# Shaping a nanobody against an ANTAR domain-containing protein

Target, an ANTAR domain-containing protein from Actinomycetota (possibly one domain of it): MTINPQHDVRPCRSDGPPVDVTTWRRCRLLEAGFATGLAARLAADHRVDIHALLQLVDRGCPPALAARILAPAGSAS

Starting nanobody: EVQLLESGGGEVQPGGSLRLSCAASGFTLSKFYTSWYRQAPGKQREWVSTILTDGDPLYAESVKGRFTISRDNAKNTLYLQMSSLRAEDTAVYYCAKLEIYYYGGGGVDFEYYWGQGTLVTVKP

Computed backbone of the complex, before any changes:
Amino acid sequence: MTINPQHDVRPCRSDGPPVDVTTWRRCRLLEAGFATGLAARLAADHRVDIHALLQLVDRGCPPALAARILAPAGSAS
Amino acid sequence: EVQLLESGGGEVQPGGSLRLSCAASGFTLSKFYTSWYRQAPGKQREWVSTILTDGDPLYAESVKGRFTISRDNAKNTLYLQMSSLRAEDTAVYYCAKLEIYYYGGGGVDFEYYWGQGTLVTVKP
């Protein structure tokens, strides 16, 4: 079963072992204020450096703009 | 010297339309990400829209479908076409140039250069 990144709704806080890298990445982006669909798409795209995204957002860059600066166009929408 | 001069603000009825202009000098608009921000009384400055160097636009969720960013490269001017205006759109609107700095090792930073702003008032 393939998870649709735009509709990934799995919980961000888990009491068990880490579920996977993509879910961990999505949760970090959600915590930083990225919209749900955008966070899911960015987290699923292995080309995206979420550390760099989070640095820009921490400096005051809006999440949507940070994504367009650093991510491939299909994932940044 | 980088300069950004906004114009086109004014009073408008709810549901109305307005087009803002931002005349740029000291740089070529199409070579940089350029943005509209707004600030309502007592609130923090809020991102509205950015147009990328390739012309691709981005919008804040609160304005999607109602506002359109564009530019005229021959006039070196940025535009914001606003429609379906609401009371919550009342704010001073600022044009901004975004400059992005890339460092070795993957570090990234940015800086904004701001215009003076143009007031948009949507009457109750």
């Amino acid at each position: 079963m393939t998870i649709n990144p735009q509709h990934d709704v799995r919980p961000c806080r888990s009491d068990g072992p880490p579920v996977d890298v993509t879910t961990w990445r999505r949760c970090r982006l959600l915590e930083a204020g990225f919209a749900t669909g955008l966070a899911a798409r960015l987290a699923a795209d292995h080309r995206v450096d979420i550390h760099a995204l989070l640095q820009l957002v921490d400096r005051g860059c809006p999440p949507a703009l940070a994504a367009r600066i650093l991510a491939p166009a299909g994932s940044a929408s | 010297e980088v300069q950004l001069l906004e114009s086109g603000g004014g009073e408008v009825q709810p549901g109305g339309s307005l087009r803002l202009s931002c005349a740029a000098s000291g740089f070529t608009l199409s070579k940089f990400y350029t943005s509209w921000y707004r600030q309502a009384p007592g609130k923090q400055r809020e991102w509205v829209s950015t147009i990328l160097t390739d012309g691709d636009p981005l919008y804040a969720e609160s304005v999607k479908g109602r506002f359109t960013i564009s530019r005229d490269n021959a006039k070196n001017t940025l535009y914001l076409q606003m429609s379906s205006l609401r009371a919550e759109d009342t704010a001073v609107y600022y044009c901004a140039k975004l400059e992005i700095y890339y460092y070795g090792g993957g570090g990234v930073d940015f800086e904004y250069y701001w215009g003076q702003g143009t007031l948009v008032t949507v009457k109750p």

The site is largely helical. In the starting model, the nanobody's CDR loops cover target Leu56, Leu65, Ile69 and Leu70, while binder Asp56 and Asp109 form salt bridges with target Arg68 and Arg59, respectively. Numbering is sequential along each chain, not by an antibody scheme.

Every structure and outcome here comes from computation rather than measurement. Each round mutates the baseline, meaning the best design so far.

## CDR3 along the target's helices

Problem: How does Val108Thr/Asp109Gln, in CDR3, compare with the starting design?

Solution: Predicted affinity falls. Binder Val108 rests against target Leu56 and Leu70, and binder Asp109 pairs with target Arg59. The variant cannot be placed reliably; lost hydrophobicity, lost charge or both may be responsible.

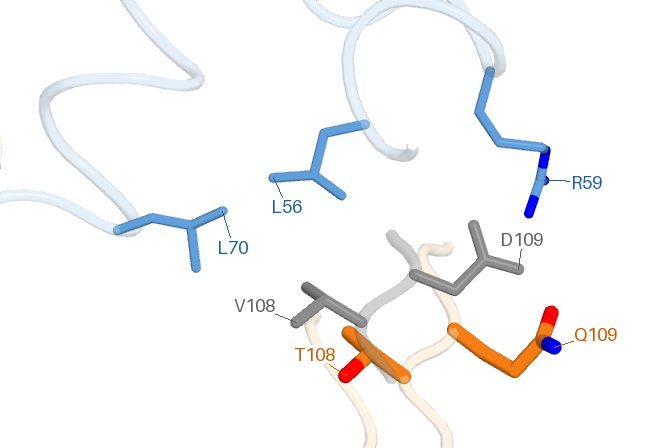
Val108Thr/Asp109Gln is overlaid on the earlier pose, with old side chains gray, new ones orange, and target Leu56, Arg59 and Leu70 blue. The close-ups each come from a single predicted structure, whose polar contacts are dashed; a bond that most other predictions lack is treated as absent in the text.

Problem: What does Tyr102Arg/Gly106His do in the same loop?

Solution: Predicted affinity holds about level, so the baseline stays. Binder Tyr102 only grazes target Ile69, whereas arginine hydrogen-bonds to its backbone, without evident benefit. Binder Gly106 brushes target Ala52, and histidine finds no lasting partner.

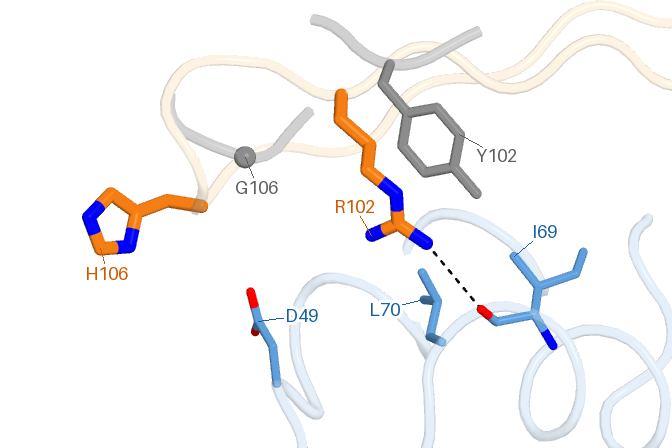
Tyr102Arg/Gly106His is shown with target Asp49, Ile69 and Leu70.

Problem: Phe110Tyr adds a hydroxyl group in CDR3. What follows?

Solution: The mutation lowers predicted affinity. Phenylalanine lies against target Leu56, Arg59, Gly60 and Cys61, but the tyrosine variant has no dependable pose. The site may lack room or a hydrogen-bond partner for the hydroxyl.

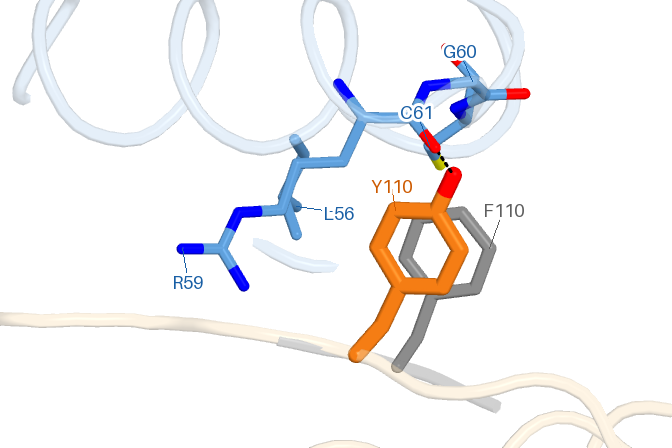
Phe110Tyr appears beside target Leu56, Arg59, Gly60 and Cys61.

Problem: What is the effect of Val108Leu alone?

Solution: Predicted affinity is essentially unchanged, and valine stays. Where valine sits against target Leu56 and Leu70, leucine merely skims Ala52, Gln55 and Leu70. A slightly larger hydrophobic residue seems tolerated but unrewarded.

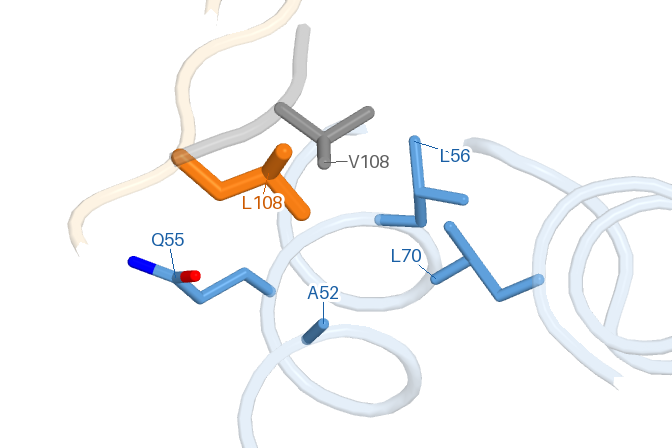
Val108Leu is drawn with target Ala52, Gln55, Leu56 and Leu70.

## CDR2 and the neighbouring loops

Problem: How does Tyr33Glu/Leu52Phe/Leu58Asp/Asp109Leu, spanning all three CDRs, fare?

Solution: Predicted affinity drops. In the baseline, binder Tyr33 covers target Leu65 and Ile69, binder Leu52 meets target Arg68, and binder Leu58 meets target Leu65 and Arg68. The variant's placement is uncertain. Acids beside hydrophobic surface could be costly, as could removing the charge that pairs with target Arg59.

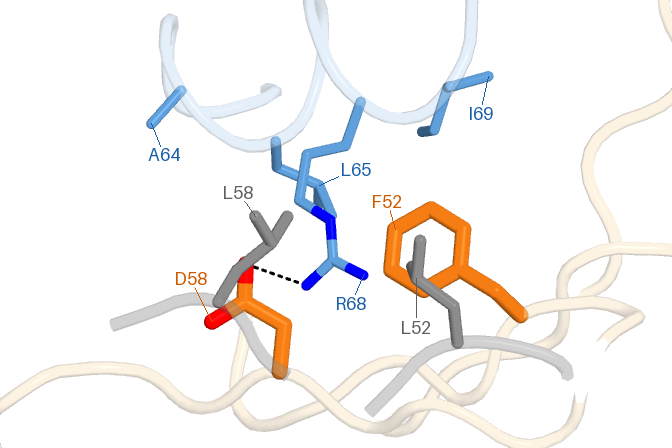
Leu52Phe/Leu58Asp is shown with target Ala64, Leu65, Arg68 and Ile69.

Problem: What happens with Thr50Gln/Phe110Gln, in CDR2 and CDR3?

Solution: The pair reduces predicted affinity. Binder Thr50 touches target Leu65, and the Phe110 ring covers the patch around target Leu56. No trustworthy pose emerges, but flexible, polar glutamines plausibly suit these leucines poorly.

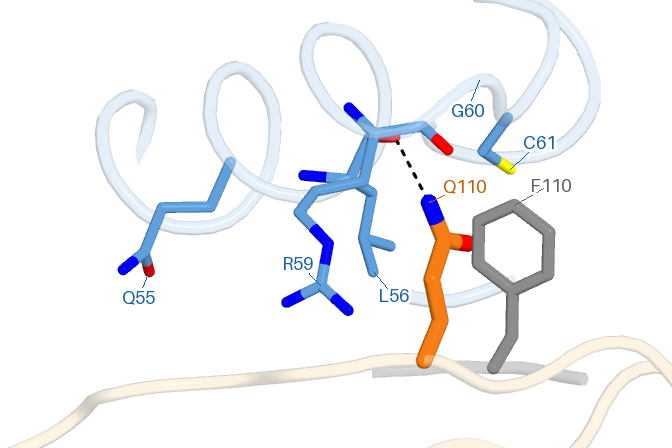
Phe110Gln appears with target Gln55, Leu56, Arg59, Gly60 and Cys61.

Problem: How does the design respond to Asp56Pro in CDR2?

Solution: Predicted affinity falls. Proline cannot reproduce aspartate's salt bridge to target Arg68, and it also restricts the backbone. Either could explain the result, since the variant's pose is unresolved.

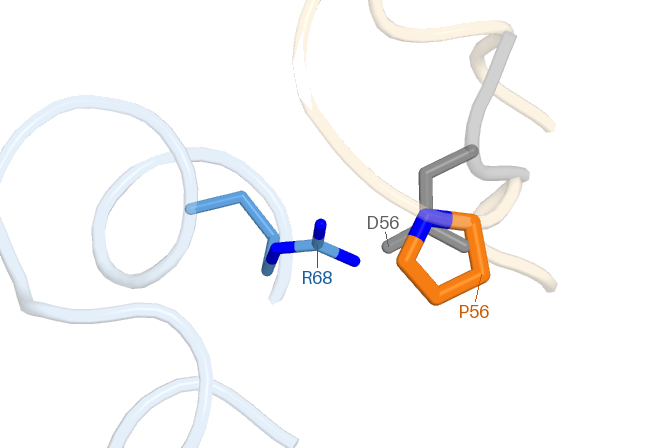
Asp56Pro is overlaid on the earlier pose beside target Arg68.

Problem: What comes of Asp56Ile/Leu58Trp/Val108Phe/Asp109Trp, across CDR2 and CDR3?

Solution: Predicted affinity declines. The acids that pair with target Arg68 and Arg59 are gone, and large rings replace smaller side chains facing target Leu65, Leu56 and Leu70. With several mutations and no reliable pose, none can be singled out.

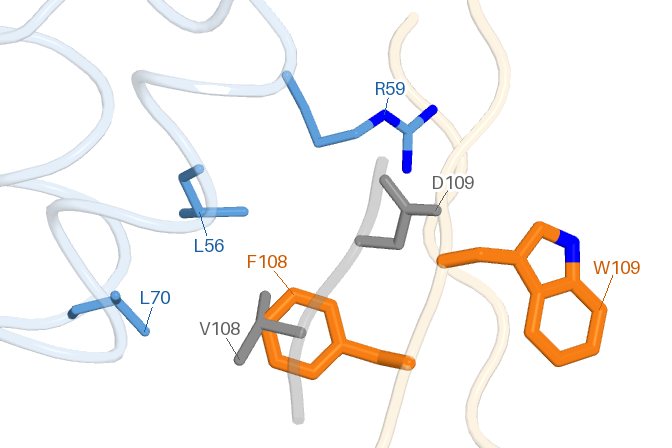
Val108Phe/Asp109Trp is overlaid on the earlier pose with target Leu56, Arg59 and Leu70.

## The surface around target Leu56, Leu65 and Ile69

Problem: Phe110Ile exchanges a CDR3 ring for a branched side chain. What results?

Solution: Predicted affinity rises, making this the baseline. Isoleucine gives up target Gly60 but keeps Leu56, Arg59 and Cys61, adding a backbone hydrogen bond to Arg59. Binder Val108 reaches target Gln55, and binder Tyr112 hydrogen-bonds to the backbone of target Cys61, although binder Leu98 leaves target Leu65. The smaller hydrophobic residue may let the loop settle better.

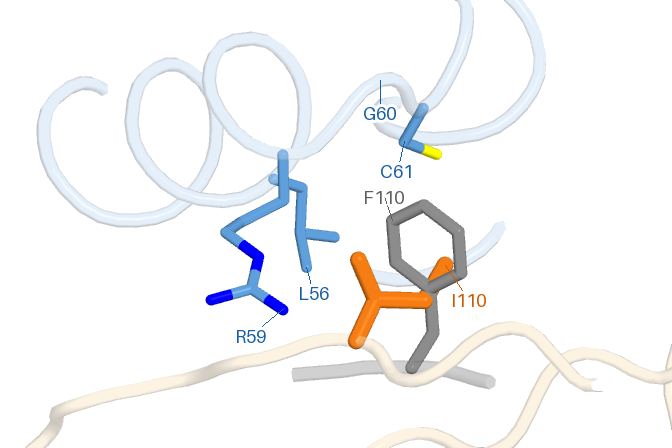
Phe110Ile is shown with target Leu56, Arg59, Gly60 and Cys61.

Problem: How does Ile100Ser/Asp109Tyr, in CDR3, compare with this baseline?

Solution: Predicted affinity falls sharply. The mutations remove the isoleucine lying against target Ile69 and the aspartate that both touches and pairs with target Arg59. Either loss could matter, and the variant has no credible placement.

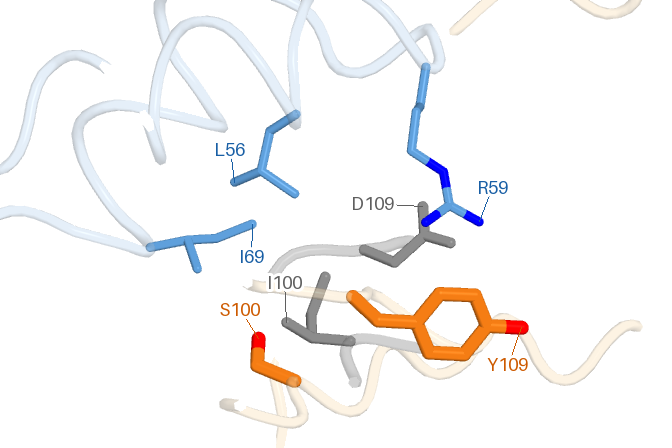
Ile100Ser/Asp109Tyr appears with target Leu56, Arg59 and Ile69.

Problem: What does Tyr33Ile/Leu58Trp do in CDR1 and CDR2?

Solution: It raises predicted affinity, and both mutations carry forward. Binder Ile33 keeps target Ile69 but releases Leu65, while binder Trp58 adds target Ala64 to leucine's partners, Leu65 and Arg68. Shrinking one residue may complement enlarging the other, though neither is tested alone.

The pose also shifts. Binder Trp47, in the framework, gains target Leu65, binder Asp54 forms a salt bridge with target Arg68, and binder Leu98 meets target Leu56. Meanwhile binder Ile100 leaves target Ile69, and binder Val108 leaves target Gln55 and Leu56.

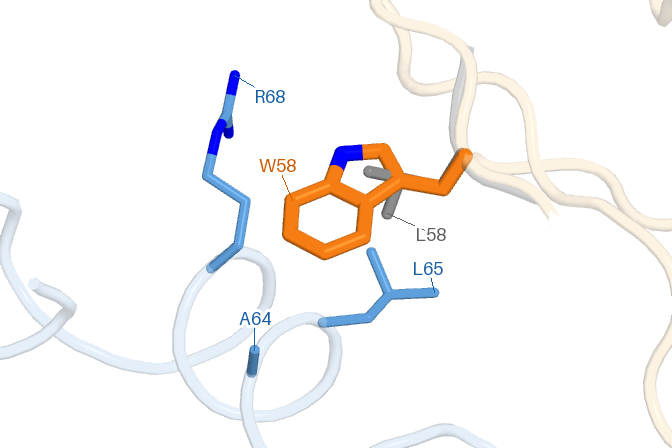
Leu58Trp is shown with target Ala64, Leu65 and Arg68, the old binder overlaid on the new pose.

Problem: Where does Thr50Leu/Gly106Tyr, in CDR2 and CDR3, take the design?

Solution: Predicted affinity drops steeply. Binder Leu50 touches target Leu65 as threonine does, while Tyr106 trades glycine's faint contact with target Asp49 for nothing steady. Binder Leu98 loses target Leu56 and Ile69, and binder Tyr112 loses target Leu56, suggesting that added bulk unseats CDR3.

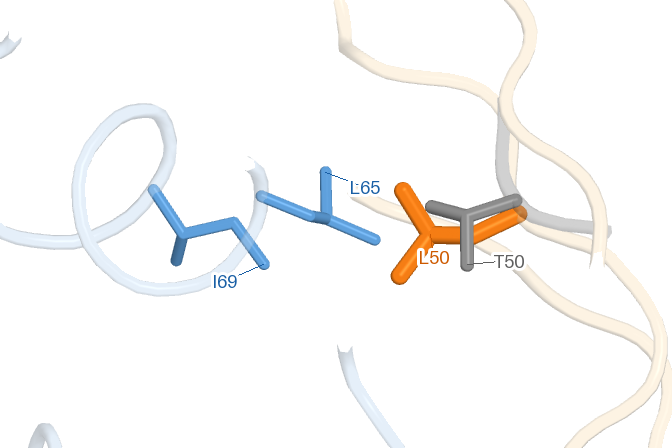
Thr50Leu is drawn beside target Leu65 and Ile69.

Problem: What about Thr50Val/Leu98Lys in those same loops?

Solution: A large fall in predicted affinity follows. Binder Thr50 faces target Leu65, and binder Leu98 lies against target Leu56 and Ile69. Valine resembles threonine in size, so burying lysine's charge is a plausible cause, but neither mutation is isolated and the pose is uncertain.

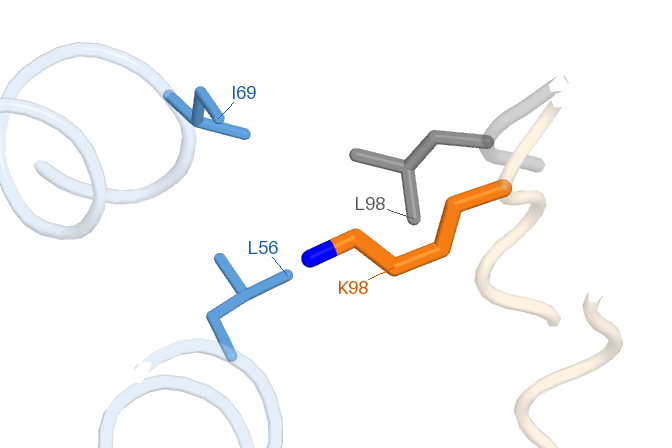
Leu98Lys is overlaid on the earlier pose near target Leu56 and Ile69.

## CDR3 near target Asp49 and Ala52

Problem: How does Ile33Tyr/Asp56Gln/Gly107Met/Ile110Leu, involving every CDR, perform?

Solution: Predicted affinity falls a long way. In the baseline, binder Ile33 contacts target Ile69, Asp56 pairs with target Arg68, Gly107 grazes target Asp49, and Ile110 now covers target Ala52 and Leu56. The variant cannot be positioned with confidence. Neutralising Asp56 or restoring the larger Tyr33 may contribute.

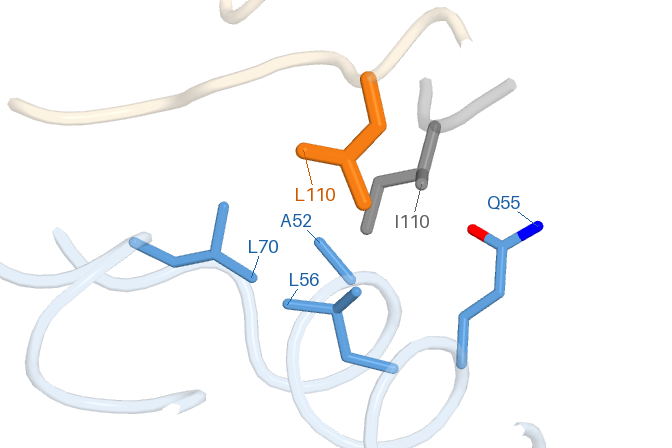
Ile110Leu appears with target Ala52, Gln55, Leu56 and Leu70.

Problem: What is the outcome of Gly106His/Gly107Lys/Ile110Leu/Tyr112Trp, all in CDR3?

Solution: Predicted affinity climbs, and the set joins the baseline. Both glycines only brush target Asp49; Lys107 does likewise, but His106 reaches target His46 and Arg47. Binder Leu110 keeps target Ala52 and Leu56 and adds Gln55, while binder Trp112 retains tyrosine's contacts with target Leu56 and Arg59. Elsewhere, binder Leu52 gains target Leu65 and binder Leu98 loosens from target Ile69. Broader coverage may explain the gain, which belongs to the whole set.

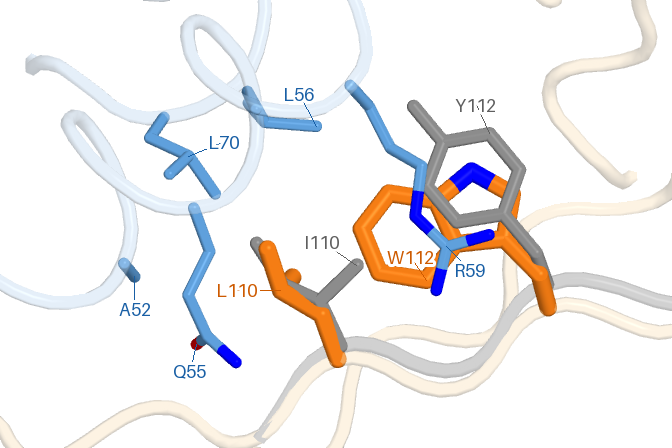
Ile110Leu/Tyr112Trp is shown with target Ala52, Gln55, Leu56, Arg59 and Leu70.

Problem: What follows from Leu98Ile/Ile100Glu/Lys107Arg/Leu110Phe in the same loop?

Solution: Predicted affinity plunges. Binder Arg107 turns a faint contact with target Asp49 into a salt bridge and reaches target Ala52 and Leu70, while Phe110 adds target Leu70 to leucine's contacts. However, binder Ile98 loses leucine's light contacts, and Glu100 only skims target Ile69 and Leu70, where isoleucine rests against Leu70. Binder His106 also leaves target His46 and Arg47, and binder Val108 loses a backbone hydrogen bond to target Asp49. These losses apparently outweigh the gains.

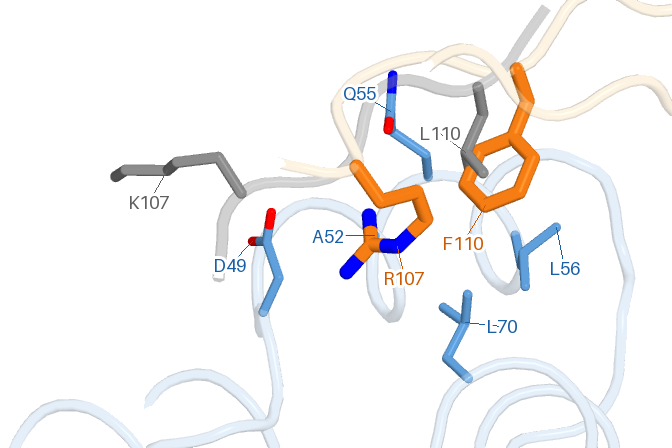
Lys107Arg/Leu110Phe is drawn with target Asp49, Ala52, Gln55, Leu56 and Leu70.

## The whole interface

The best design carries Tyr33Ile/Leu58Trp/Gly106His/Gly107Lys/Phe110Leu/Tyr112Trp. Its interface is confidently modelled, and its predicted affinity is far above the starting design's.

Final nanobody: EVQLLESGGGEVQPGGSLRLSCAASGFTLSKFITSWYRQAPGKQREWVSTILTDGDPWYAESVKGRFTISRDNAKNTLYLQMSSLRAEDTAVYYCAKLEIYYYGGHKVDLEWYWGQGTLVTVKP

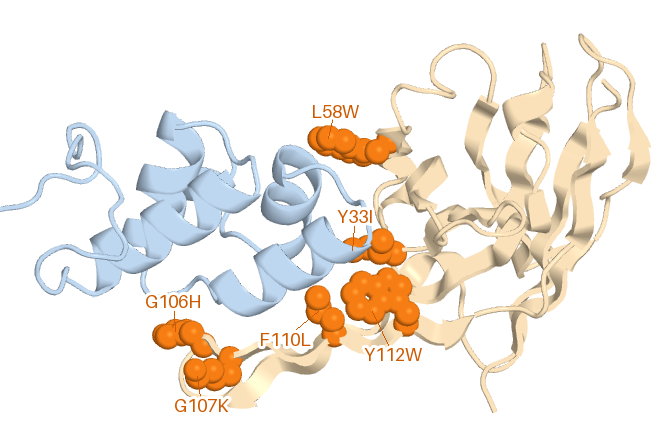
The final complex shows the target in pale blue and the binder in pale orange, with side chains that differ from the start as orange spheres.

The predictions favor a hydrophobic centre with polar partners around it. Binder Ile33, Trp47, Leu52 and Trp58, together with the small Thr50, cover the region around target Leu65 and Ile69. Acids at binder positions 54 and 56 pair with target Arg68.

In CDR3, they favor a branched aliphatic residue at 110, against target Leu56. The best model also has hydrophobic Ile100 on target Leu70, aromatic Trp112 on target Leu56 and Arg59, His106 beside target His46 and Arg47, and a backbone hydrogen bond from Val108 to target Asp49.

They disfavor replacing binder Asp56 or using an aromatic ring at 110. On the weaker evidence of combined mutations, they also disfavor charges at binder positions 33, 58, 98 and 100, and replacing Thr50 or Asp109, although the latter's salt bridge is absent from the final model. Added contacts seem worthwhile only when the rest of the interface stays well seated.